The target is an ArsR family transcriptional regulator from Pseudomonadota.

Target sequence: MAVLTENIDLAALHKSASEACSVLKVLANTDRLLLLCQMSQNEYSVRGLEELTGIKQPTLSQQLTVLRNMEMVSTRREGKQIFYRIVSMEALAIMKVLYELYCKDGKGSKGYENDN

Starting antibody Fv, numbered sequentially along each chain: VH: QVQLVQSGAEVKKPGSSVKVSCKASGGEHGNIDIGWVRQAPGQGLEWVGSVEPDEGKTNYARKFQGRVTITADKSSNIAYMELTSLRFEDTAVYYCARQLIWERPRRRGLLSVDLDVWGQGTTVTVSS VL: QSALTQPPSASGSPGQSVTISCTGTYNDIGRYKVFSWYQQHAGKVPKLMIFENFLLASGVPDRFSGSKSGNTASLTVSGLQAEDEADYYCSSYDNSLKTLVFGGGTKLTVL

The two are predicted to dock like this:
């Protein structure tokens, strides 16, 4: 804490904190967190994300729109399907920490993530 | 898992034409977007062009406009690149690659173009 | 001549880090916004390493990293190993020409 105050000015610190808070607000939603967790592993179509997460329409589309508008994901069209992938390095890094803290312990199980 | 297999090496005379094929397998039917890249001996990678699989829009590097025709046959999963009026400097390895085009809606025109799967290359030698 | 400029060579000793730059040769930041990086060993086909400026392609070790500042993209290889000796190409969609462009390439030598 004190070291940060010595090494950067307050305007820069406030800007960085605002940017970090913006990312955290996007992640502070169970559906968006689950979607980003899946997209940290691969690109997926909307149907693929529905199957992997169990999130139904219209909620699924609404949450994907939030993620896209916040530039957490990018899209690719393939025929009539739209594929999503994570493009936020910050979100990806935070997701890895969350996995280590909440999900890694005792993960010798054969959960659905192992079947994917 | 997508794999791309190209046609064999070709030796051509100046002024003639070459048509290189690229067969996609292990992936999906007819929706694989193929781009073409060449590499002359001892030189770097050079974009040749692509054709959009659904609408048929072409994207040819300006250097090749008027001499290149890129097509794709969705029923066979084969893409083709034909280069006409061959010159000695067209001697190169010609690669096909799967082209993935990603975009972010808030930044129109912000594209990520990834060539994530490559064919083995086709050597085209132009000599007299 | 490529619109994306790379140094023709770079070198480092095993275990060290090397950074390869890729700079748009003309003007504004809006022309080259998103960069990819490719590795090509001698006699082999190119391999995608980095996309979206900084994301690792599947199977690429995390000692490779990418970044972008303004009109310049950078590829950093840390913990340099003999197998990293290869040619490295940056690529970006050129928003003026509306086509994909490659840098001239950098030969990385491991000393």
């Amino acid at each position: 804490m004190a070291v940060l105050t010595e090494n950067i000015d307050l305007a820069a610190l406030h800007k960085s904190a605002s940017e970090a808070c913006s990312v955290l607000k996007v992640l502070a939603n169970t559906d968006r967190l689950l979607l980003l967790c899946q997209m940290s592993q691969n690109e997926y179509s909307v149907r693929g994300l529905e199957e992997l997460t169990g999130i139904k329409q219209p909620t699924l589309s609404q949450q994907l729109t939030v993620l896209r508008n916040m530039e957490m994901v990018s899209t690719r069209r393939e025929g009539k399907q739209i594929f999503y992938r994570i493009v936020s390095m910050e979100a990806l890094a935070i997701m890895k920490v969350l996995y280590e803290l909440y999900c890694k312990d005792g993960k010798g199980s054969k959960g659905y993530e192992n079947d994917n | 898992q997508v794999q791309l297999v190209q046609s064999g090496a070709e030796v051509k005379k100046p002024g003639s034409s070459v048509k290189v094929s690229c067969k996609a397998s292990g992936g999906e039917h007819g929706n694989i977007d193929i781009g073409w890249v060449r590499q002359a001996p001892g030189q770097g990678l050079e974009w040749v062009g692509s054709v959009e699989p659904d609408e048929g829009k072409t994207n040819y590097a300006r250097k090749f406009q008027g001499r290149v025709t890129i097509t794709a046959d969705k029923s066979s999963n084969i893409a083709y690149m034909e280069l006409t009026s061959l010159r000695f400097e067209d001697t190169a390895v010609y690669y096909c690659a799967r082209q993935l085009i990603w975009e972010r809606p808030r930044r129109r025109g912000l594209l990520s173009v990834d060539l994530d799967v490559w064919g083995q290359g086709t050597t085209v030698t132009v000599s007299s | 001549q490529s619109a994306l400029t790379q140094p023709p060579s770079a070198s480092g000793s095993p275990g060290q880090s090397v950074t390869i730059s890729c700079t748009g040769t003309y003007n504004d930041i809006g022309r080259y916004k998103v960069f990819s990086w490719y590795q090509q060993h001698a006699g082999k086909v190119p391999k995608l390493m980095i996309f979206e400026n900084f994301l690792l392609a599947s199977g690429v070790p995390d000692r490779f990293s990418g970044s972008k500042s303004g009109n310049t993209a950078s590829l950093t290889v840390s913990g340099l190993q003999a197998e990293d000796e290869a040619d490295y190409y940056c690529s970006s969609y050129d928003n003026s020409l509306k086509t994909l462009v490659f840098g001239g390439g950098t030969k990385l030598t491991v000393l």

However plausible they look, the structures and binding effects described here were computed, not measured.

## Mutant 1: two replacements in each chain

Heavy Arg106Gln and Asp114Pro, combined with light Phe51Tyr and Phe54Trp, were predicted to be roughly neutral. Light Trp54 reached beyond target Met89 to Val87, Ser88 and Leu92, and heavy Gln106 hydrogen-bonded to target Asn69, whose backbone the arginine had bound. Target Arg85 gained a hydrogen bond from light Tyr51 but lost its salt bridges to heavy Asp114 and light Glu52. Gains and losses may have cancelled, and the starting design was kept.

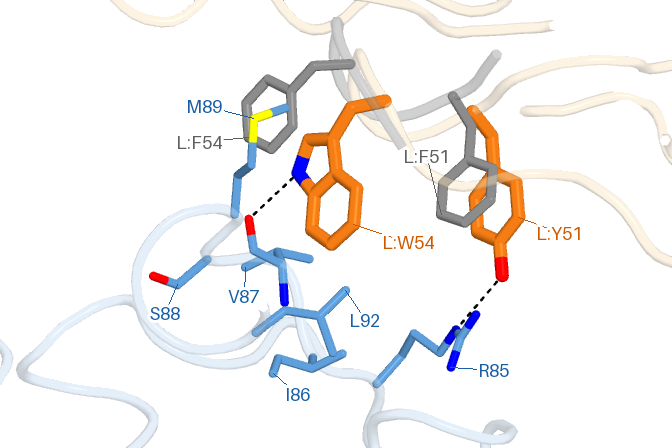
Light Phe54Trp and Phe51Tyr near target Arg85, Val87, Met89 and Leu92, with old side chains gray, new ones orange and target residues blue. Here and below, any dashes link polar atoms that lie close in one sampled model; the text follows the consensus of the predictions, so the two can differ.

## Mutant 2: heavy CDR3 and light Leu55

With heavy Leu100Pro, Glu103Ala and Arg104Lys plus light Leu55Phe, computed binding went down sharply. Originally, heavy Leu100 had rested against target Arg76, heavy Arg104 had touched target Val87, and heavy Glu103 had paired backbone to backbone with target Thr75. The mutant could not be placed reliably on the target. Proline restricts the backbone and might have distorted the loop, though its effect was not isolated.

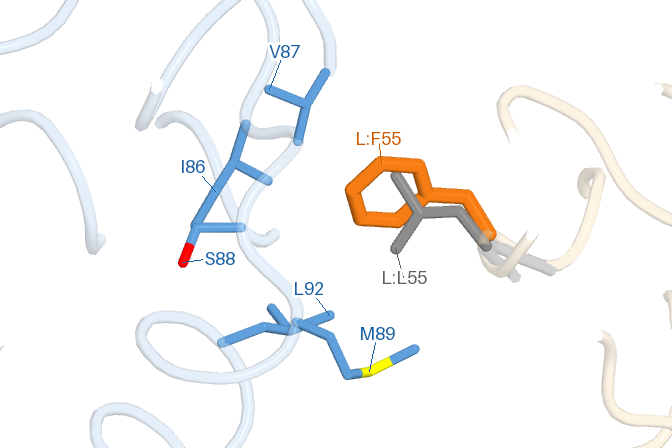
Light Leu55Phe, overlaid on the earlier design's pose, near target Ile86, Val87 and Leu92.

## Mutant 3: heavy Trp102 and light Phe54

The pair heavy Trp102Ser and light Phe54Ala scored far below the starting design. The tryptophan had contacted target Glu43, Ser74, Thr75, Arg76, Phe83, Tyr84 and Arg85, a patch made mostly of strands, while the phenylalanine had met target Met89. No dependable model of the complex emerged, probably because such small side chains could not cover the surface that the rings had.

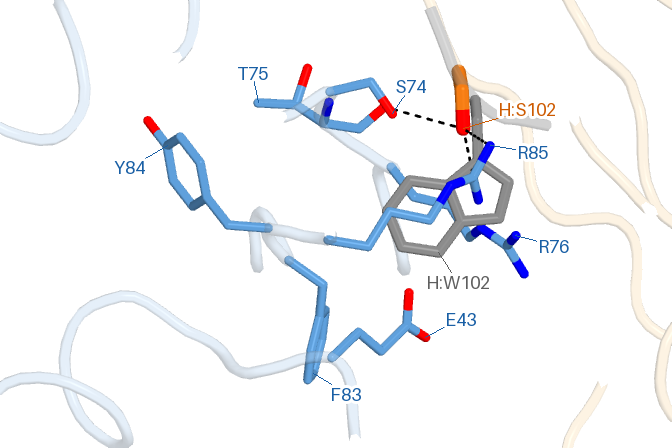
Heavy Trp102Ser among target Glu43, Ser74 to Arg76, and Phe83 to Arg85.

## Mutant 4: replacements across three loops

Together, heavy Asn31Phe, Arg104Lys and Ser112Asp and light Leu55Tyr had a negative predicted effect. The three heavy residues had contacted target Glu78, Val87 and Arg85 respectively, the last through a hydrogen bond, while light Leu55 had only grazed the target. An aspartate near target Arg85 might look attractive, but the binding geometry was too uncertain to show what any replacement did.

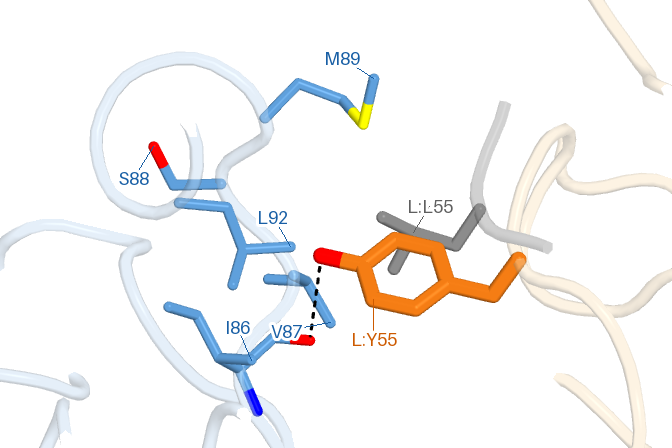
Light Leu55Tyr beside target Ile86, Val87, Met89 and Leu92.

## Mutant 5: heavy Asp114

Heavy Asp114Glu increased predicted affinity. Both acids formed a salt bridge with target Arg85, but glutamate is one methylene longer and may have reached it more comfortably. Elsewhere, heavy Asn31 picked up a contact with target Gly79, and light Glu52 lost its own bridge to target Arg85. This mutant became the best design so far.

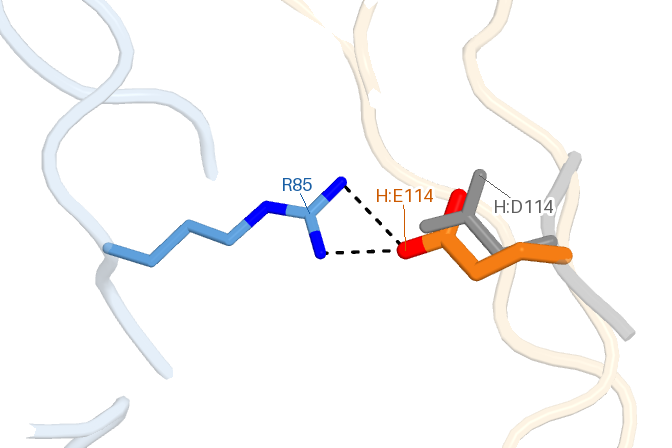
Heavy Asp114Glu next to target Arg85.

## Mutant 6: heavy Leu100

Adding heavy Leu100Gln was predicted to be deleterious. Glutamine lay against target Arg76 just as leucine had, so the contacts offered no clear explanation. A nonpolar side chain may simply suit the hydrocarbon stem of that arginine better than an amide does. Leucine stayed.

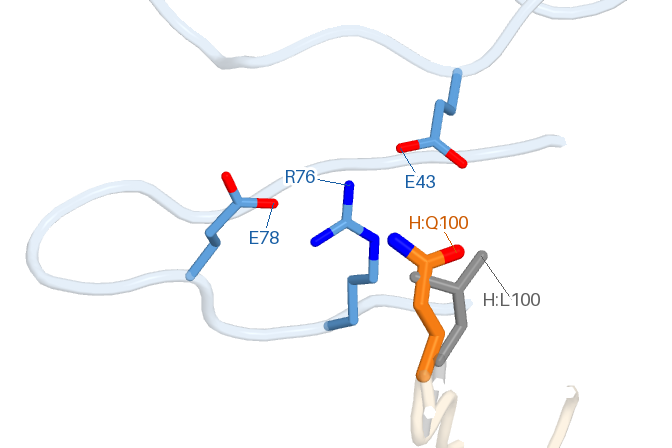
Heavy Leu100Gln with target Glu43, Arg76 and Glu78.

## Mutant 7: heavy Trp102 and light Phe51

After heavy Trp102Leu and light Phe51Met, predicted affinity decreased steeply. Both original rings had leaned on target Arg85, and the mutant had no convincing docked position. Leucine is hydrophobic but lacks tryptophan's broad, flat face, which suggests that the target's strand patch needs size and shape as well as nonpolar surface. The light replacement could also have contributed.

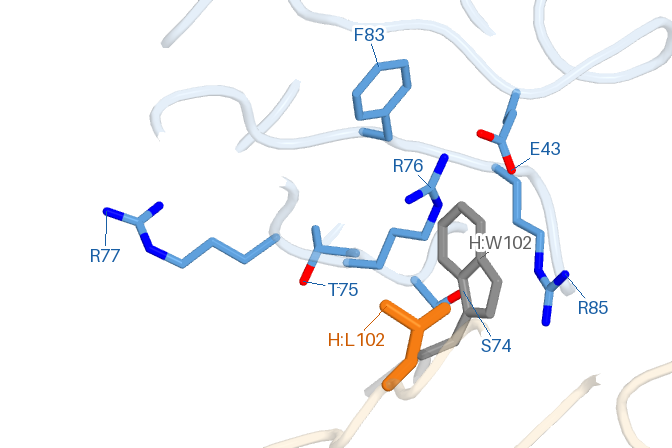
Heavy Trp102Leu, superimposed on the earlier design's pose, with target Glu43, Arg76, Phe83 and Arg85.

## Mutant 8: heavy Pro105 and light Leu55

With heavy Pro105Ser and light Leu55Phe, computed binding went up. Where the proline had sat against target Arg68, the serine hydrogen-bonded to target Glu71. The phenylalanine kept leucine's contacts with target Val87 and Met89 and added Ile86, covering more of this hydrophobic stretch.

Light Glu52 also regained its salt bridge to target Arg85, although heavy Arg104 lost one to target Glu71 and heavy Arg106 lost its hydrogen bond to target Asn69. Either replacement could explain the gain, and both joined heavy Glu114 in the best design so far.

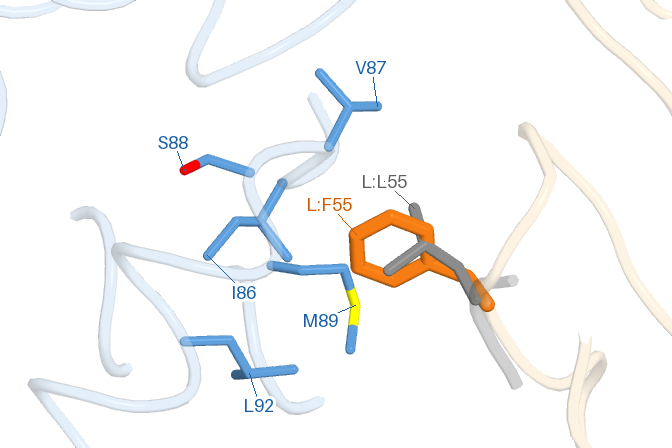
Light Leu55Phe alongside target Ile86, Val87 and Met89.

## Mutant 9: light Glu52

Light Glu52Val scored below the best design so far. Valine still touched target Val87 but gave up both the packing and the salt bridge with target Arg85. Heavy Arg98 also came close to the like-charged target Arg76. A short, uncharged side chain was probably a poorer neighbor for target Arg85, and the glutamate was retained.

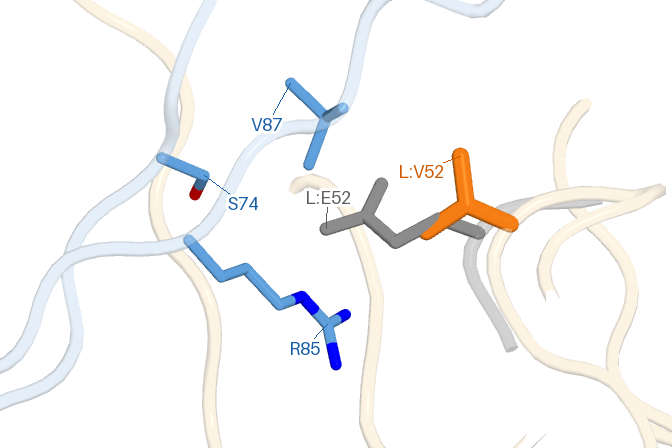
Light Glu52Val near target Ser74, Arg85 and Val87.

## Mutant 10: loops and light framework

The combination of heavy Ile34Ala and Ile101Phe with light Phe51Ala and Asn53Asp was predicted to be beneficial. Direct contacts did not explain why. Heavy 34 and light 53 had no consistent target partner before or after, heavy 101 still only brushed target Thr75 and Arg76, and light Ala51 lost most of the contact with target Arg85.

The antibody did shift on the target, however. Light Phe54 now reached target Val87 and Leu92, while light Phe55 left target Val87 and Met89 for Asn42. The benefit may therefore have come indirectly, from how the loops were seated. All four replacements were carried forward.

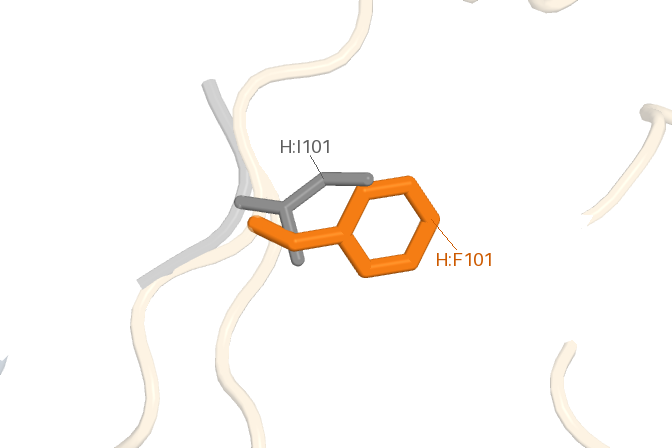
Heavy Ile101Phe, with no target residue near enough to be drawn.

## Mutant 11: heavy CDR3 and light CDR2

For heavy Phe101Met and Trp102Thr with light Glu52Asp and Phe54Val, the predicted effect was strongly negative. The replacements removed the tryptophan from the target's strands, shortened the acid that had bound target Ser74 and Arg85, and took away the ring against target Val87, Met89 and Leu92. The new contacts could not be modelled with confidence. As in mutants 3 and 7, losing heavy Trp102 was a likely cause, though never a change made alone.

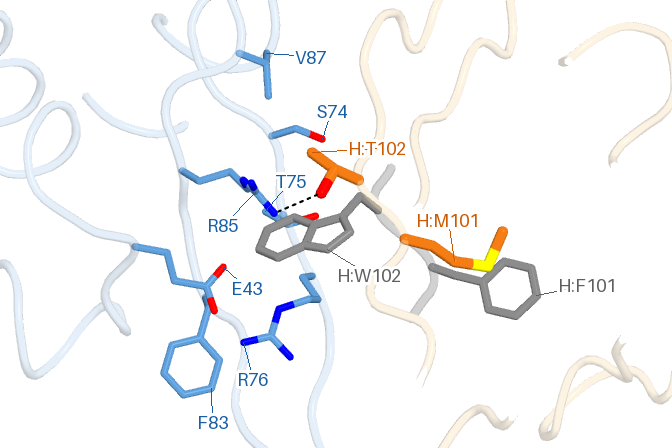
Heavy Trp102Thr and Phe101Met with target Glu43, Thr75, Arg76, Phe83 and Arg85.

## Mutant 12: heavy Leu100 and Ser105

Heavy Leu100Tyr and Ser105Asp together decreased predicted affinity. Tyrosine preserved the contact with target Arg76, but aspartate put a negative charge beside target Glu71, where serine had made a hydrogen bond. Repulsion is a plausible reason, although the bulkier tyrosine may share the blame. Light Phe54 and Phe55 also lost touch with target Leu92 and Asn42, respectively. Neither replacement was kept.

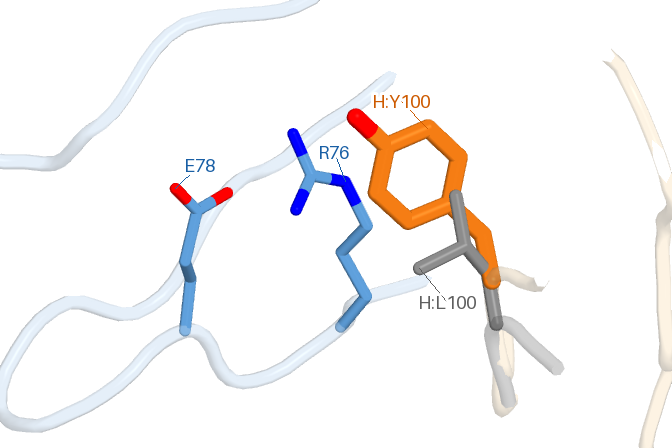
Heavy Leu100Tyr beside target Arg76 and Glu78.

## Mutant 13: heavy Arg108 and light Ala51

When heavy Arg108Gly was paired with the reversion light Ala51Phe, computed binding went down. Glycine removed a salt bridge to target Glu71. The restored ring lay against target Arg85 again, but the antibody moved, and light Phe54 came away from target Val87 and Leu92. The lost charge pair, the changed seating or both could account for the drop.

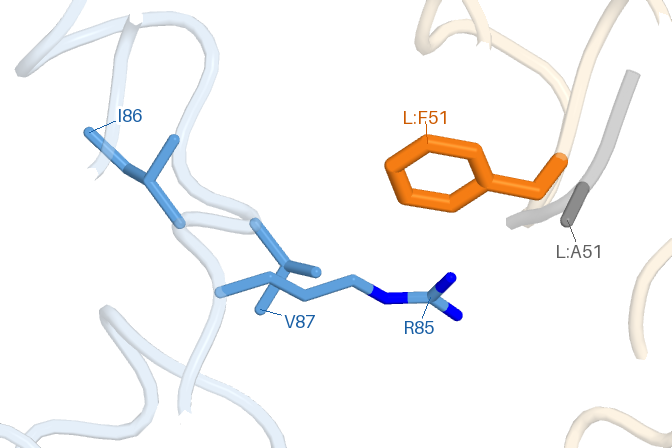
Light Ala51Phe near target Arg85, Ile86 and Val87.

## Mutant 14: heavy Glu103 and Glu114

Heavy Glu103Gly with Glu114Met was predicted to be highly deleterious, and no trustworthy arrangement of the complex was found. Methionine could not reproduce the salt bridge from heavy 114 to target Arg85. Glycine could in principle keep the backbone hydrogen bond to target Thr75, but its flexibility may have loosened the loop right beside heavy Trp102.

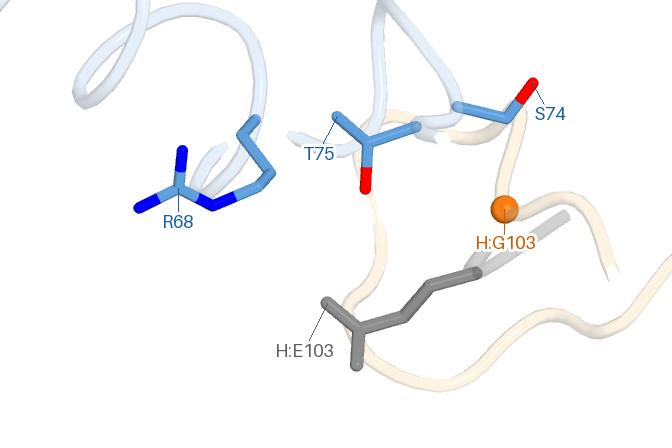
Heavy Glu103Gly, placed on the earlier design's pose, with target Arg68, Ser74 and Thr75.

## Mutant 15: heavy Ser105

On its own, heavy Ser105Arg scored far below the best design so far. The arginine formed a salt bridge with target Glu71 in place of serine's hydrogen bond, but heavy Arg108 lost its bridge to the same residue, and heavy Glu28 ended up near the like-charged target Glu78. The two arginines may have competed for one acid, though that exchange hardly explains so large a drop.

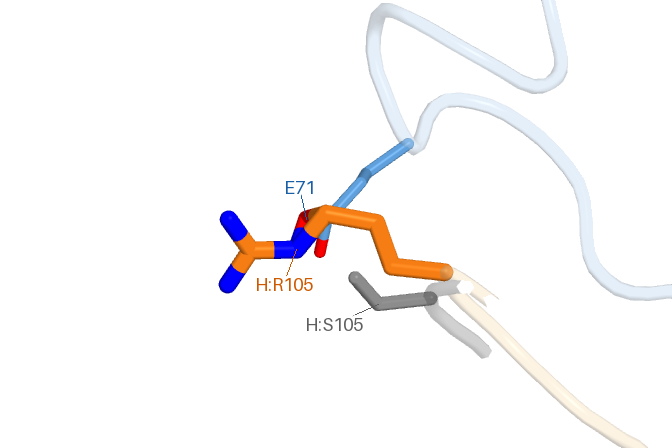
Heavy Ser105Arg next to target Glu71.

## The final design and what the target wants

Mutant 10 was the best design overall, scoring far above the start. It carried heavy Ile34Ala, Ile101Phe, Pro105Ser and Asp114Glu, and light Phe51Ala, Asn53Asp and Leu55Phe.

Final sequence: VH: QVQLVQSGAEVKKPGSSVKVSCKASGGEHGNIDAGWVRQAPGQGLEWVGSVEPDEGKTNYARKFQGRVTITADKSSNIAYMELTSLRFEDTAVYYCARQLFWERSRRRGLLSVELDVWGQGTTVTVSS VL: QSALTQPPSASGSPGQSVTISCTGTYNDIGRYKVFSWYQQHAGKVPKLMIAEDFFLASGVPDRFSGSKSGNTASLTVSGLQAEDEADYYCSSYDNSLKTLVFGGGTKLTVL

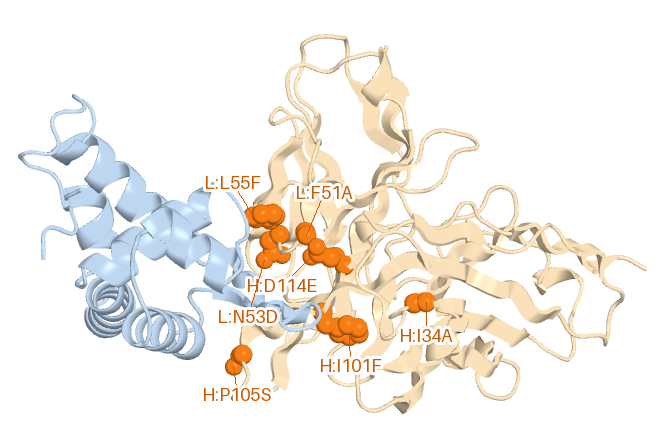
The whole final complex, with the target pale blue, the antibody pale orange and side chains that differ from the start as orange spheres.

The predictions favor a large aromatic anchor on the target's strands: heavy Trp102, supported by heavy Leu100 against target Arg76 and a backbone hydrogen bond from heavy 103 to target Thr75. They pair target Arg85 with glutamates at heavy 114 and light 52. At target Glu71, they prefer a small, neutral hydrogen-bond donor at heavy 105 and a positive charge at heavy 108. Aromatic rings complete the modelled interface, with light Phe54 on target Val87, Met89 and Leu92, and light Phe55 on target Asn42 and Arg85. A small residue at light 51 may help seat them.

Several of these preferences rest on combined replacements, but the predictions argue against shrinking heavy Trp102, removing the acids around target Arg85, or putting either charge at heavy 105. No mutant that introduced proline or glycine into heavy CDR3 improved computed binding.